# Mutating an antibody Fv against a helix-turn-helix protein

The target is a DNA binding HTH domain-containing protein from Alphaproteobacteria.

Target sequence: MPEQQALTPSNTGLPPSSATSQTVEALRRILVGHTIADVERHLILDTLTYCLGNRTHAARILGISIRTLRNKLNEYMEAGFPVPEPGQKPALAA

Starting Fv, numbered sequentially along each chain: VH: QVQLVQSGAEVKKPGASVKVSCKASGYTFLLYAIHWVRQAPGQGLEWMGYIAPATGYTKYNEKFKGKATMTSDTSASTAYMELSSLRSDDTAVYYCARLTFLTDETEAYWGQGTTVTVSS VL: DIVMTQSPSTLSASVGDRVTITCKASQSIEDELAWYQQKPGKAPKLLISDASTLLSGVPSRFSGSGSGTEFTLTISSLQPDDFATYFCQQYDRTPWTFGQGTKLEIK

Folding the sequences together gives this model.
């Protein structure tokens, strides 16, 4: 039986495009076995959360029209998934 | 055909509670949210929130948190809204509605309304 | 919360008139705006969604326009059946909010 060789941990200072390619490949492997609809919903809602509810920004990041995004969010609302509120800024320190 | 049929009018005293029902027919109850909207006499419309029967998820207008409780019974295809600690300014017509705003499927179906009167 | 402000509050007009009702949002709602008609003792009836899309079965004399913060409902030739109160509603974000209403009275 071949012995498992320990790999030397590499510095994560890889070029941005190289790190992006490795990250995308890892994420694709994790997604195997999930439905397209579930992956899409999580990606859309997570992207919207990242954008602090900004629909225009989220649609741009996702590469879809704002109308498509609004339709998806309405479907998620009807299906009972929480949808982040648009345009909310953190309260200023009082 | 889609129908939302609400329970009948209610007269209550301050401090009491009331539970309004909204029975849905003509569609798959689990697929659509049920919204609740109130209209005080001579006033405009106020959105109170919704329930999504598929998961039981509710979203309330902050104004009505603690006043309204929305539930559903999937086996009866019925949504409910309970109002607690009634006051005279809770006097209104209460509507349930199925409101879908999709580009290719914009639909609105309203119940007939339930008049709740709170008087001392 | 997004405040929806309608003007005028009451409008008197004659059959055949062109009437316009205005709705202003306190912040941008893009085109996520609906118009409703409500007659006394009845539930609201949806006329227009997405600011300008007429629902099936609604007479073509009804039209909507606007985006962002300013919206209009126009009835091109007023009919006796159009006596009602009209509401705008935004569905861009929760809580969904309605304008205070415009009562259209036919002389």
């Amino acid at each position: 039986m071949p012995e498992q060789q320990a790999l030397t941990p590499s510095n994560t200072g890889l070029p941005p495009s190289s790190a992006t390619s490795q990250t995308v490949e890892a994420l694709r492997r994790i997604l195997v076995g999930h439905t397209i609809a579930d992956v899409e919903r999580h990606l859309i809602l997570d992207t919207l959360t990242y954008c602090l509810g900004n629909r225009t920004h989220a649609a741009r990041i996702l590469g879809i029209s704002i109308r498509t995004l609004r339709n998806k969010l309405n479907e998620y609302m009807e299906a009972g998934f929480p949808v982040p509120e648009p345009g909310q800024k953190p309260a200023l320190a009082a | 055909q889609v129908q939302l049929v609400q329970s009948g009018a209610e007269v209550k005293k301050p401090g009491a509670s009331v539970k309004v029902s909204c029975k849905a027919s003509g569609y798959t109850f689990l697929l659509y949210a049920i919204h609740w909207v109130r209209q005080a006499p001579g006033q405009g419309l106020e959105w109170m929130g919704y329930i999504a029967p598929a998961t039981g998820y509710t979203k309330y207008n902050e104004k009505f948190k603690g006043k309204a409780t929305m539930t559903s019974d999937t086996s009866a295809s019925t949504a409910y809204m309970e109002l607690s600690s009634l006051r005279s300014d809770d006097t209104a017509v209460y509507y349930c509605a199925r409101l879908t705003f999709l580009t290719d499927e914009t639909e609105a179906y309203w119940g007939q309304g339930t008049t709740v009167t709170v008087s001392s | 919360d997004i405040v929806m402000t309608q003007s005028p509050s009451t409008l008197s007009a004659s059959v055949g008139d062109r009437v316009t009702i205005t709705c202003k949002a306190s912040q941008s709602i893009e085109d996520e705006l609906a118009w409703y008609q409500q007659k006394p003792g009845k539930a609201p009836k949806l006329l227009i969604s997405d600011a300008s899309t007429l629902l099936s079965g609604v007479p073509s004399r009804f039209s909507g326009s606007g985006s962002g913060t300013e919206f209009t409902l126009t009835i091109s030739s007023l009919q006796p059946d159009d006596f009602a109160t009209y509401f705008c509603q935004q569905y861009d974000r929760t809580p969904w909010t309605f304008g205070q209403g415009t009562k259209l009275e036919i002389k």

All structures and binding effects described here come from computation, not from experiment.

## Round 1: heavy-chain F101->Q

Heavy-chain F101->Q, in CDR-H3, is predicted to weaken binding relative to the starting design. The phenylalanine only grazes target N71 and N74, yet with glutamine the complex cannot be modelled with confidence. The ring may help shape its own loop in a way that a flexible, polar side chain cannot. The starting design is kept.

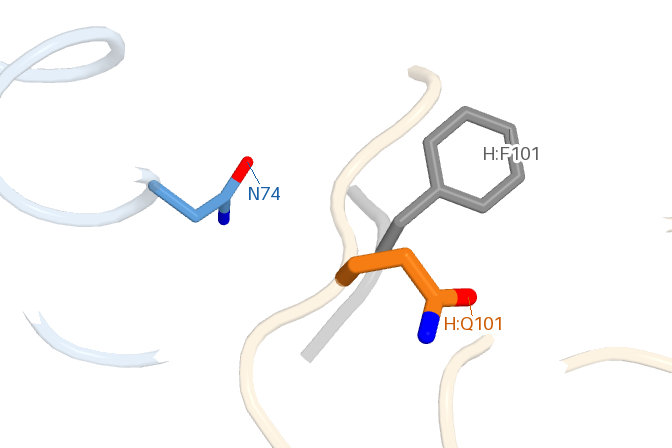
Heavy-chain F101->Q near target N74, with the old side chain in gray, the new one in orange and the target residue in blue. Only one of the repeated predictions is pictured each time, with dashes for its possible hydrogen bonds; the description keeps to bonds found in a majority of the models.

## Round 2: heavy-chain F101->M and light-chain T94->N

Pairing heavy-chain F101->M with light-chain T94->N, in CDR-L3, ranks worse than the starting design, which stays. The threonine hydrogen-bonds to target E85 through both backbone and side chain, while the variant has no reliable binding geometry. Methionine is hydrophobic but lacks a ring, and asparagine holds its polar group farther out than threonine does. Either difference could be responsible.

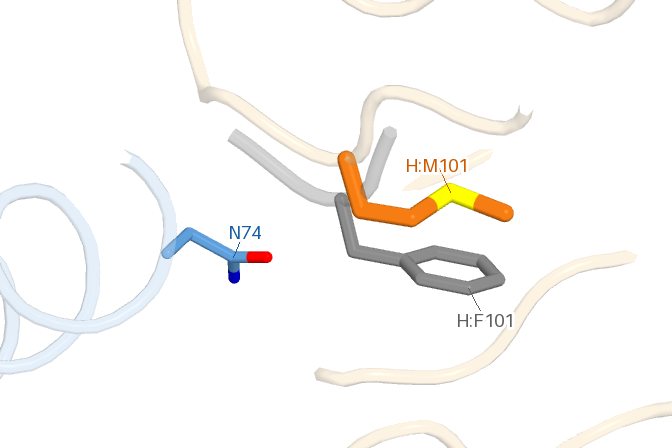
Heavy-chain F101->M beside target N74.

## Round 3: heavy-chain L31->N

Heavy-chain L31->N, in CDR-H1, is predicted to boost binding greatly. Both residues make only glancing contact with target E78, so the contacts do not explain the gain. One possibility is that a polar amide suits the edge of the interface better than a hydrophobic leucine with little to pack against. This variant becomes the best design so far.

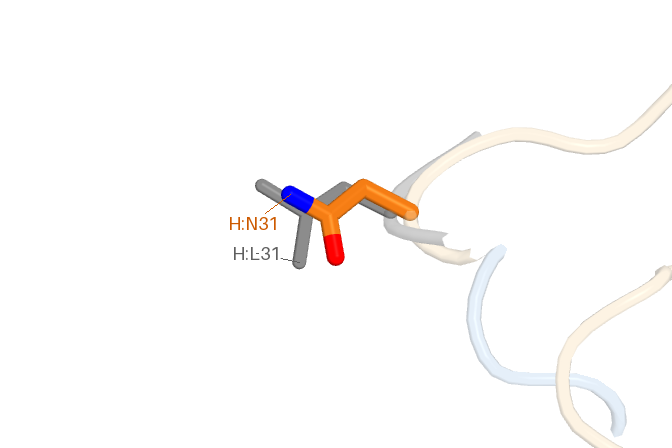
Heavy-chain L31->N, with no target residue near enough to be drawn.

## Round 4: heavy-chain L102->M

In CDR-H3, heavy-chain L102->M is predicted to be advantageous. Leucine rests against target N71, N74 and E75. Methionine keeps the contacts with the asparagines, and nearby heavy-chain T100 now packs against target E78. An unbranched, more flexible side chain may let the loop settle more comfortably along the target helix. The mutation is carried forward alongside heavy-chain N31.

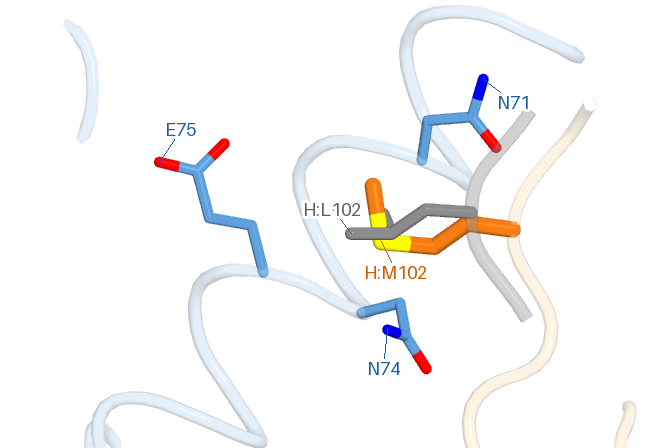
Heavy-chain L102->M with target N71, N74 and E75.

## Round 5: light-chain Q27->M

Light-chain Q27->M, in CDR-L1, is predicted to be tolerated, ranking about level with the best design so far. Neither glutamine nor methionine makes lasting contact with the target, so the added hydrophobicity probably has nothing to act on. The mutation is not kept.

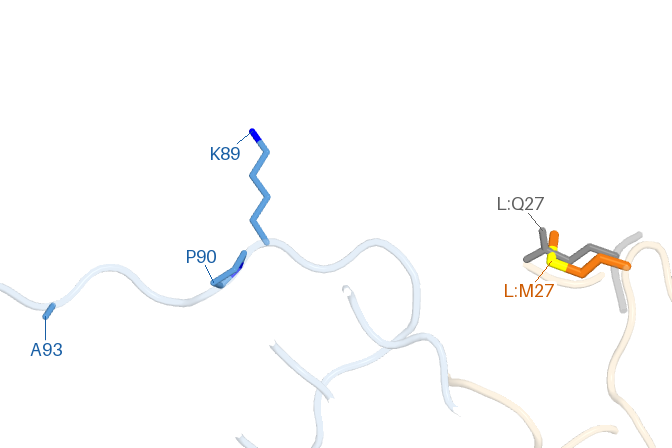
Light-chain Q27->M with target K89, P90 and A93.

## Round 6: heavy-chain A33->L

Heavy-chain A33->L, in CDR-H1, is expected to hurt badly. The alanine backbone hydrogen-bonds to target E78, whereas the leucine variant cannot be placed on the target with any certainty. A backbone bond brings the loop close to its partner, which probably leaves little room for a larger side chain. Alanine stays.

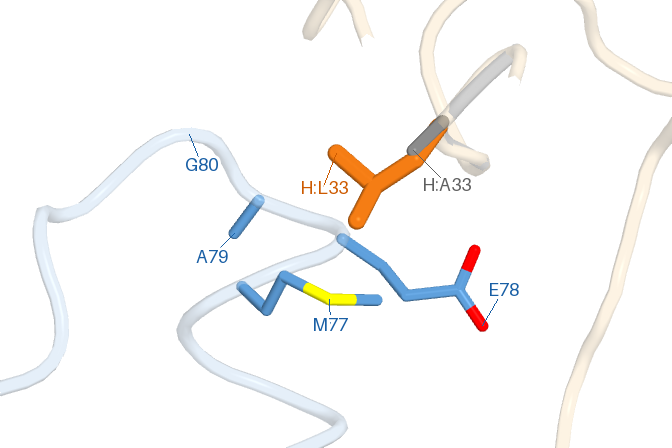
Heavy-chain A33->L, laid onto the earlier design's pose, with target M77, E78, A79 and G80.

## Round 7: heavy-chain Y32->V and A52->G

With heavy-chain Y32->V in CDR-H1 and A52->G in CDR-H2, the design ranks far worse. Tyrosine packs against target E78, which valine scarcely reaches. The alanine brushes target M77 through G80, and glycine retains only faint contact with E78 and G80. Heavy-chain A33 gains packing against target E78, but both mutations remove side-chain surface, and glycine may also loosen its loop. Their effects cannot be separated, and neither is kept.

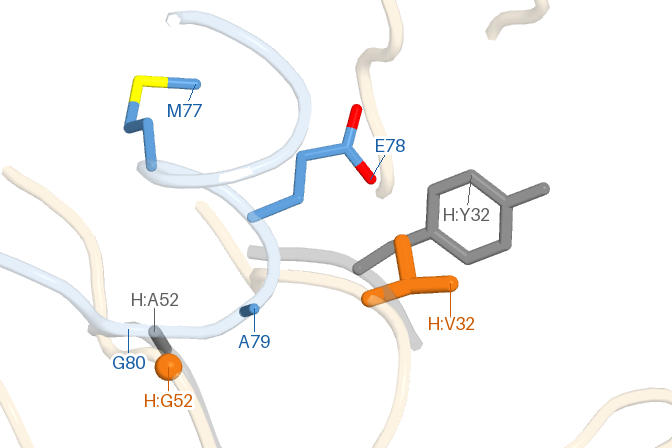
Heavy-chain A52->G and Y32->V with target M77, E78, A79 and G80.

## Round 8: heavy-chain A33->I

Heavy-chain A33->I is predicted to be severely damaging. Isoleucine preserves the backbone hydrogen bond to target E78 and adds packing against M77 and E78. However, heavy-chain Y32 and T100 stop packing against that glutamate, and light-chain E30 loses a hydrogen bond to target T56. Together with the leucine result, this suggests that bulk here disturbs the surrounding fit, even when the new side chain makes contacts of its own. Alanine again stays.

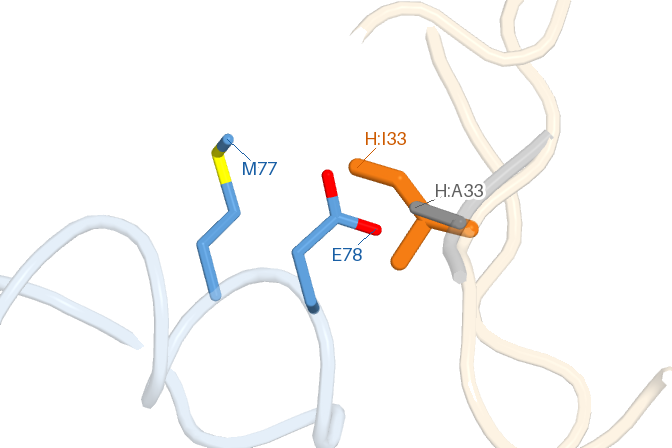
Heavy-chain A33->I beside target M77 and E78.

## Round 9: heavy-chain T100->W and light-chain R93->Y

Together, heavy-chain T100->W in CDR-H3 and light-chain R93->Y in CDR-L3 are predicted to diminish binding sharply. Tryptophan lies against target E75 and E78 but lacks threonine's hydrogen bond to E78. Tyrosine extends arginine's contact with target P86 to R55 and E85.

The neighbours respond as well. Heavy-chain A33 and H35 gain contacts with target E78, and the light-chain D92 backbone bonds to target R55. Meanwhile heavy-chain Y32, T55 and M102 lose packing against target E78, G80 and N74, respectively. The large rings may force a poorer overall fit, though neither can be blamed alone. Both are discarded.

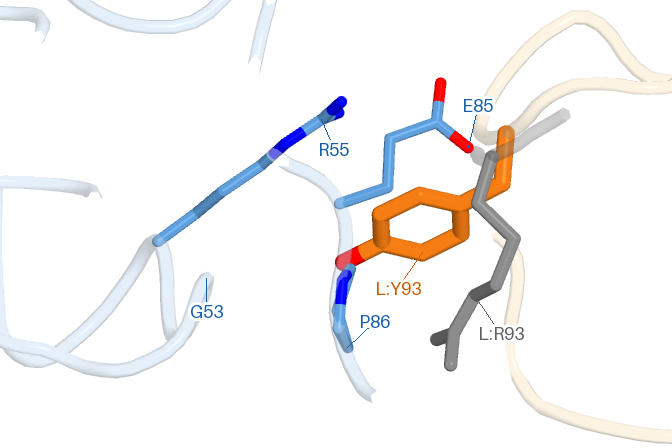
Light-chain R93->Y with target G53, R55, E85 and P86.

## Round 10: light-chain E30->Q

Light-chain E30->Q, in CDR-L1, leaves predicted binding about unchanged. Glutamine keeps the hydrogen bond to target T56 but, being neutral, gives up the salt bridge to target R70. That bridge seems dispensable, perhaps because other acidic light-chain residues, such as E32, also pair with this arginine. The best design so far retains glutamate.

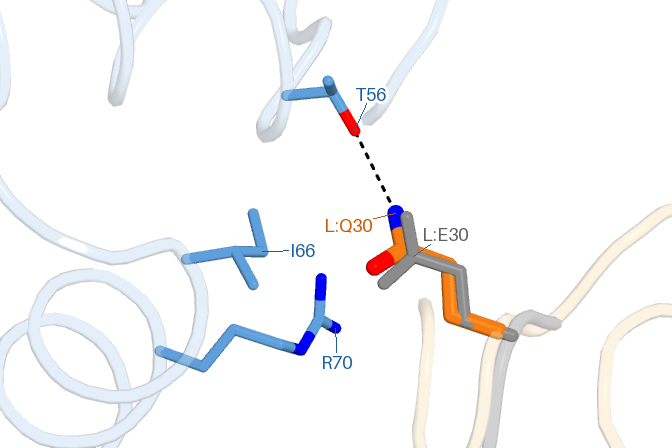
Light-chain E30->Q with target T56, I66 and R70.

## Round 11: heavy-chain T100->E and light-chain T94->N

The variant carrying heavy-chain T100->E and light-chain T94->N ranks far worse and is dropped. The threonines hydrogen-bond to and pack against target E78 and E85, respectively, and without them no dependable model of the complex emerges. A glutamate facing target E78 would plausibly be repelled. However, the light-chain mutation also appears in the poorly ranked pair of round 2, so it may contribute too.

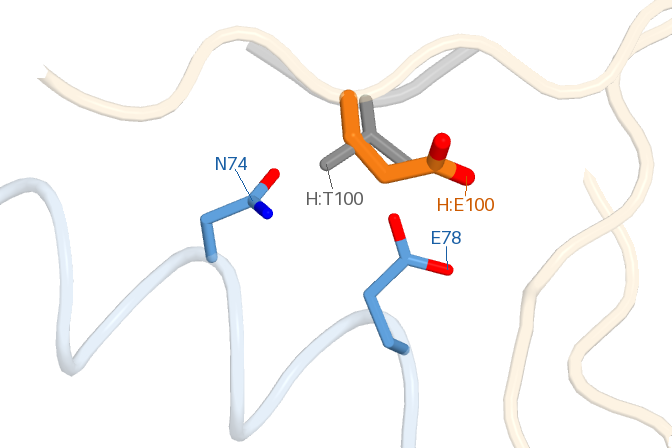
Heavy-chain T100->E beside target N74 and E78.

## Round 12: heavy-chain L99->K

Heavy-chain L99->K, in CDR-H3, is expected to hurt. Lysine might seem a natural partner for target E78, but like leucine it hardly reaches that residue and forms no salt bridge. Packing against the glutamate shifts away from heavy-chain Y32 and T100 toward A33. Leucine may support these loops better than a charged side chain does, and it is retained.

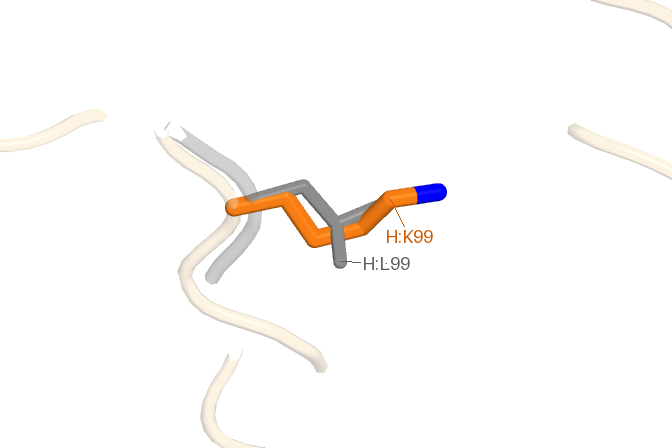
Heavy-chain L99->K, with no target residue close enough to appear.

## Round 13: light-chain R93->S

Light-chain R93->S is predicted to be tolerated, with no clear gain or loss. Serine still sits against target P86, as arginine does, although light-chain E30 loses its hydrogen bond to target T56. The proline contact apparently needs neither a long side chain nor a positive charge. The best design so far is unchanged.

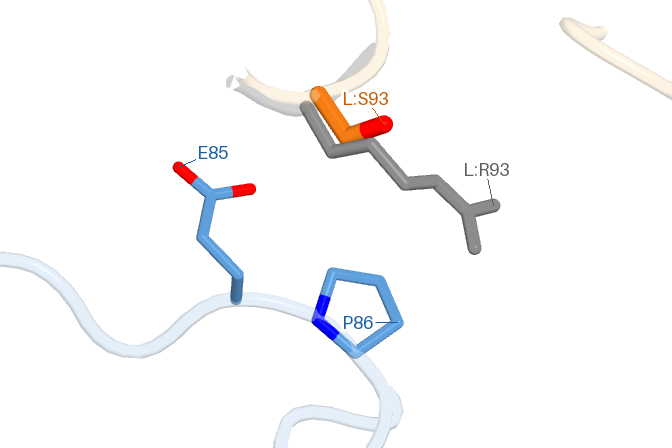
Light-chain R93->S beside target E85 and P86.

## Round 14: heavy-chain Y57->R and T103->V

Combining heavy-chain Y57->R in CDR-H2 with T103->V in CDR-H3 is predicted to weaken binding greatly. The tyrosine covers target G80 and P82, while the threonine packs against target R67 and hydrogen-bonds to N71 through backbone and side chain. The variant's placement is too uncertain to assign contacts. Aromatic rings suit glycine and proline surfaces, and valine lacks threonine's hydroxyl, so either loss could matter. Neither mutation is kept.

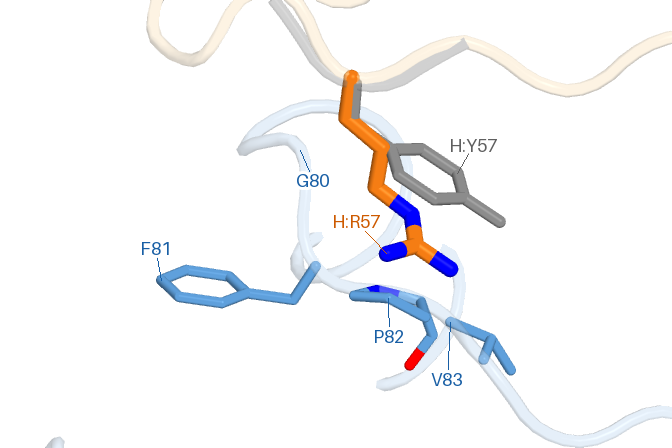
Heavy-chain Y57->R, laid onto the earlier design's pose, with target G80, F81, P82 and V83.

## Round 15: heavy-chain M102->F and light-chain R93->Q

Heavy-chain M102->F with light-chain R93->Q is predicted to be damaging. Packing at heavy-chain 102 moves from target N71 and N74 to N74 and E75, and heavy-chain Y32 no longer packs against target E78. Glutamine preserves the contact with target P86. Since light-chain 93 accepts serine, the rigid phenylalanine is the likelier cause, but the pair does not prove it. Both are set aside.

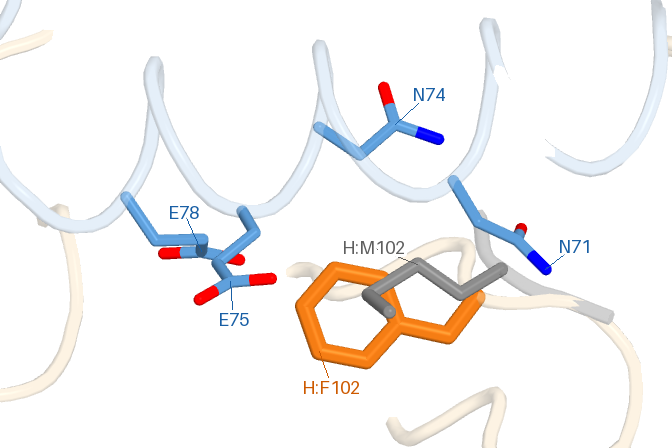
Heavy-chain M102->F with target N71, N74, E75 and E78.

## Round 16: heavy-chain T55->N and light-chain D92->Y

Together, heavy-chain T55->N in CDR-H2 and light-chain D92->Y in CDR-L3 are predicted to strengthen binding. Like threonine, asparagine rests against target G80 and hydrogen-bonds to its backbone. Tyrosine exchanges aspartate's salt bridge to target R70 for packing against P86 and a backbone hydrogen bond to R55.

Elsewhere, heavy-chain A33 and A54 gain packing against target E78 and A79, respectively, and light-chain E32 gains a salt bridge to target R55. Heavy-chain T103 loses its side-chain hydrogen bond to target N71, as does light-chain E30 to target T56. A ring against proline is a plausible source of the benefit, but neither mutation is tested alone. Both are carried forward.

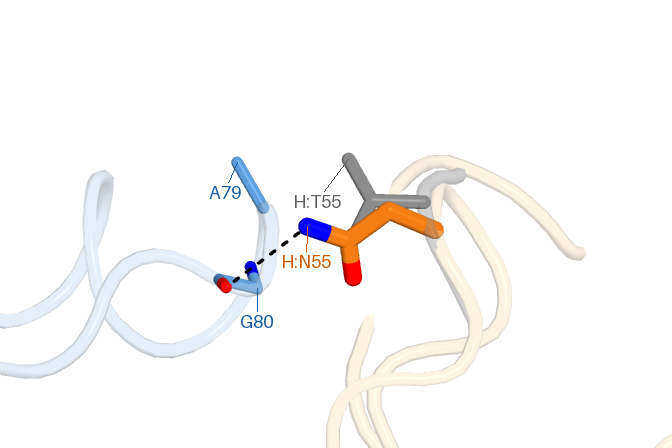
Heavy-chain T55->N beside target A79 and G80.

## Round 17: heavy-chain Y32->R

Heavy-chain Y32->R ranks about the same as the best design so far. Arginine packs against target E78, as tyrosine does, without forming a salt bridge. Heavy-chain A33 loses its packing there, and light-chain R93 loses a hydrogen bond to the target P86 backbone. Reach may matter more than aromaticity here, which would also fit the shorter valine of round 7. Tyrosine stays.

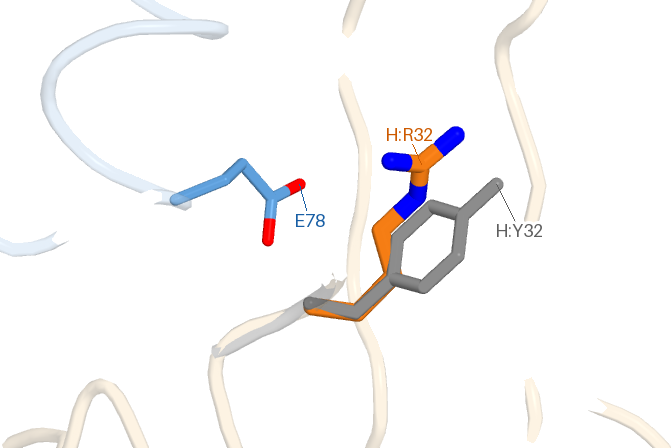
Heavy-chain Y32->R beside target E78.

## The final design

The best design overall comes from round 16 and carries heavy-chain L31->N, T55->N and L102->M with light-chain D92->Y. It ranks far better than the start, and its interface is predicted with confidence.

Final sequence: VH: QVQLVQSGAEVKKPGASVKVSCKASGYTFLNYAIHWVRQAPGQGLEWMGYIAPANGYTKYNEKFKGKATMTSDTSASTAYMELSSLRSDDTAVYYCARLTFMTDETEAYWGQGTTVTVSS VL: DIVMTQSPSTLSASVGDRVTITCKASQSIEDELAWYQQKPGKAPKLLISDASTLLSGVPSRFSGSGSGTEFTLTISSLQPDDFATYFCQQYYRTPWTFGQGTKLEIK

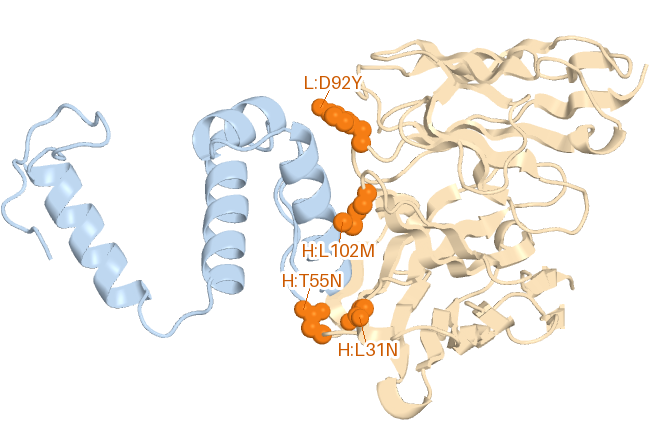
The final complex, with the target in pale blue, the binder in pale orange and side chains that differ from the start as orange spheres.

## What this target wants from a binder

The predictions favor a close fit around target E78, with a small alanine at heavy-chain 33, a hydrogen-bonding threonine at 100 and a long side chain such as tyrosine or arginine at 32. Nearby in the heavy chain, they prefer asparagine to leucine at 31, leucine to lysine at 99 and phenylalanine at 101. Flexible methionine at heavy-chain 102 suits the target helix at N71, N74 and E75. Aromatic heavy-chain Y50 and Y57 cover target M77, G80 and P82, while polar heavy-chain N55 bonds to the G80 backbone.

In the favored model, acidic light-chain residues 30 to 32 meet target R70, and E32 also reaches target R55. Heavy-chain K59 and light-chain T94 hold target E85, and light-chain Y92, favored together with heavy-chain N55, lies against target P86. Light-chain positions 27, 30 and 93 allow some variation.

Above all, the predictions argue against bulk at heavy-chain 33. Paired mutations also suggest caution with large or acidic residues at heavy-chain 100, smaller ones at heavy-chain 32 and 52, and replacement of heavy-chain Y57 or T103 or light-chain T94. Extra contacts at one position are not expected to help if they disrupt the fit around it.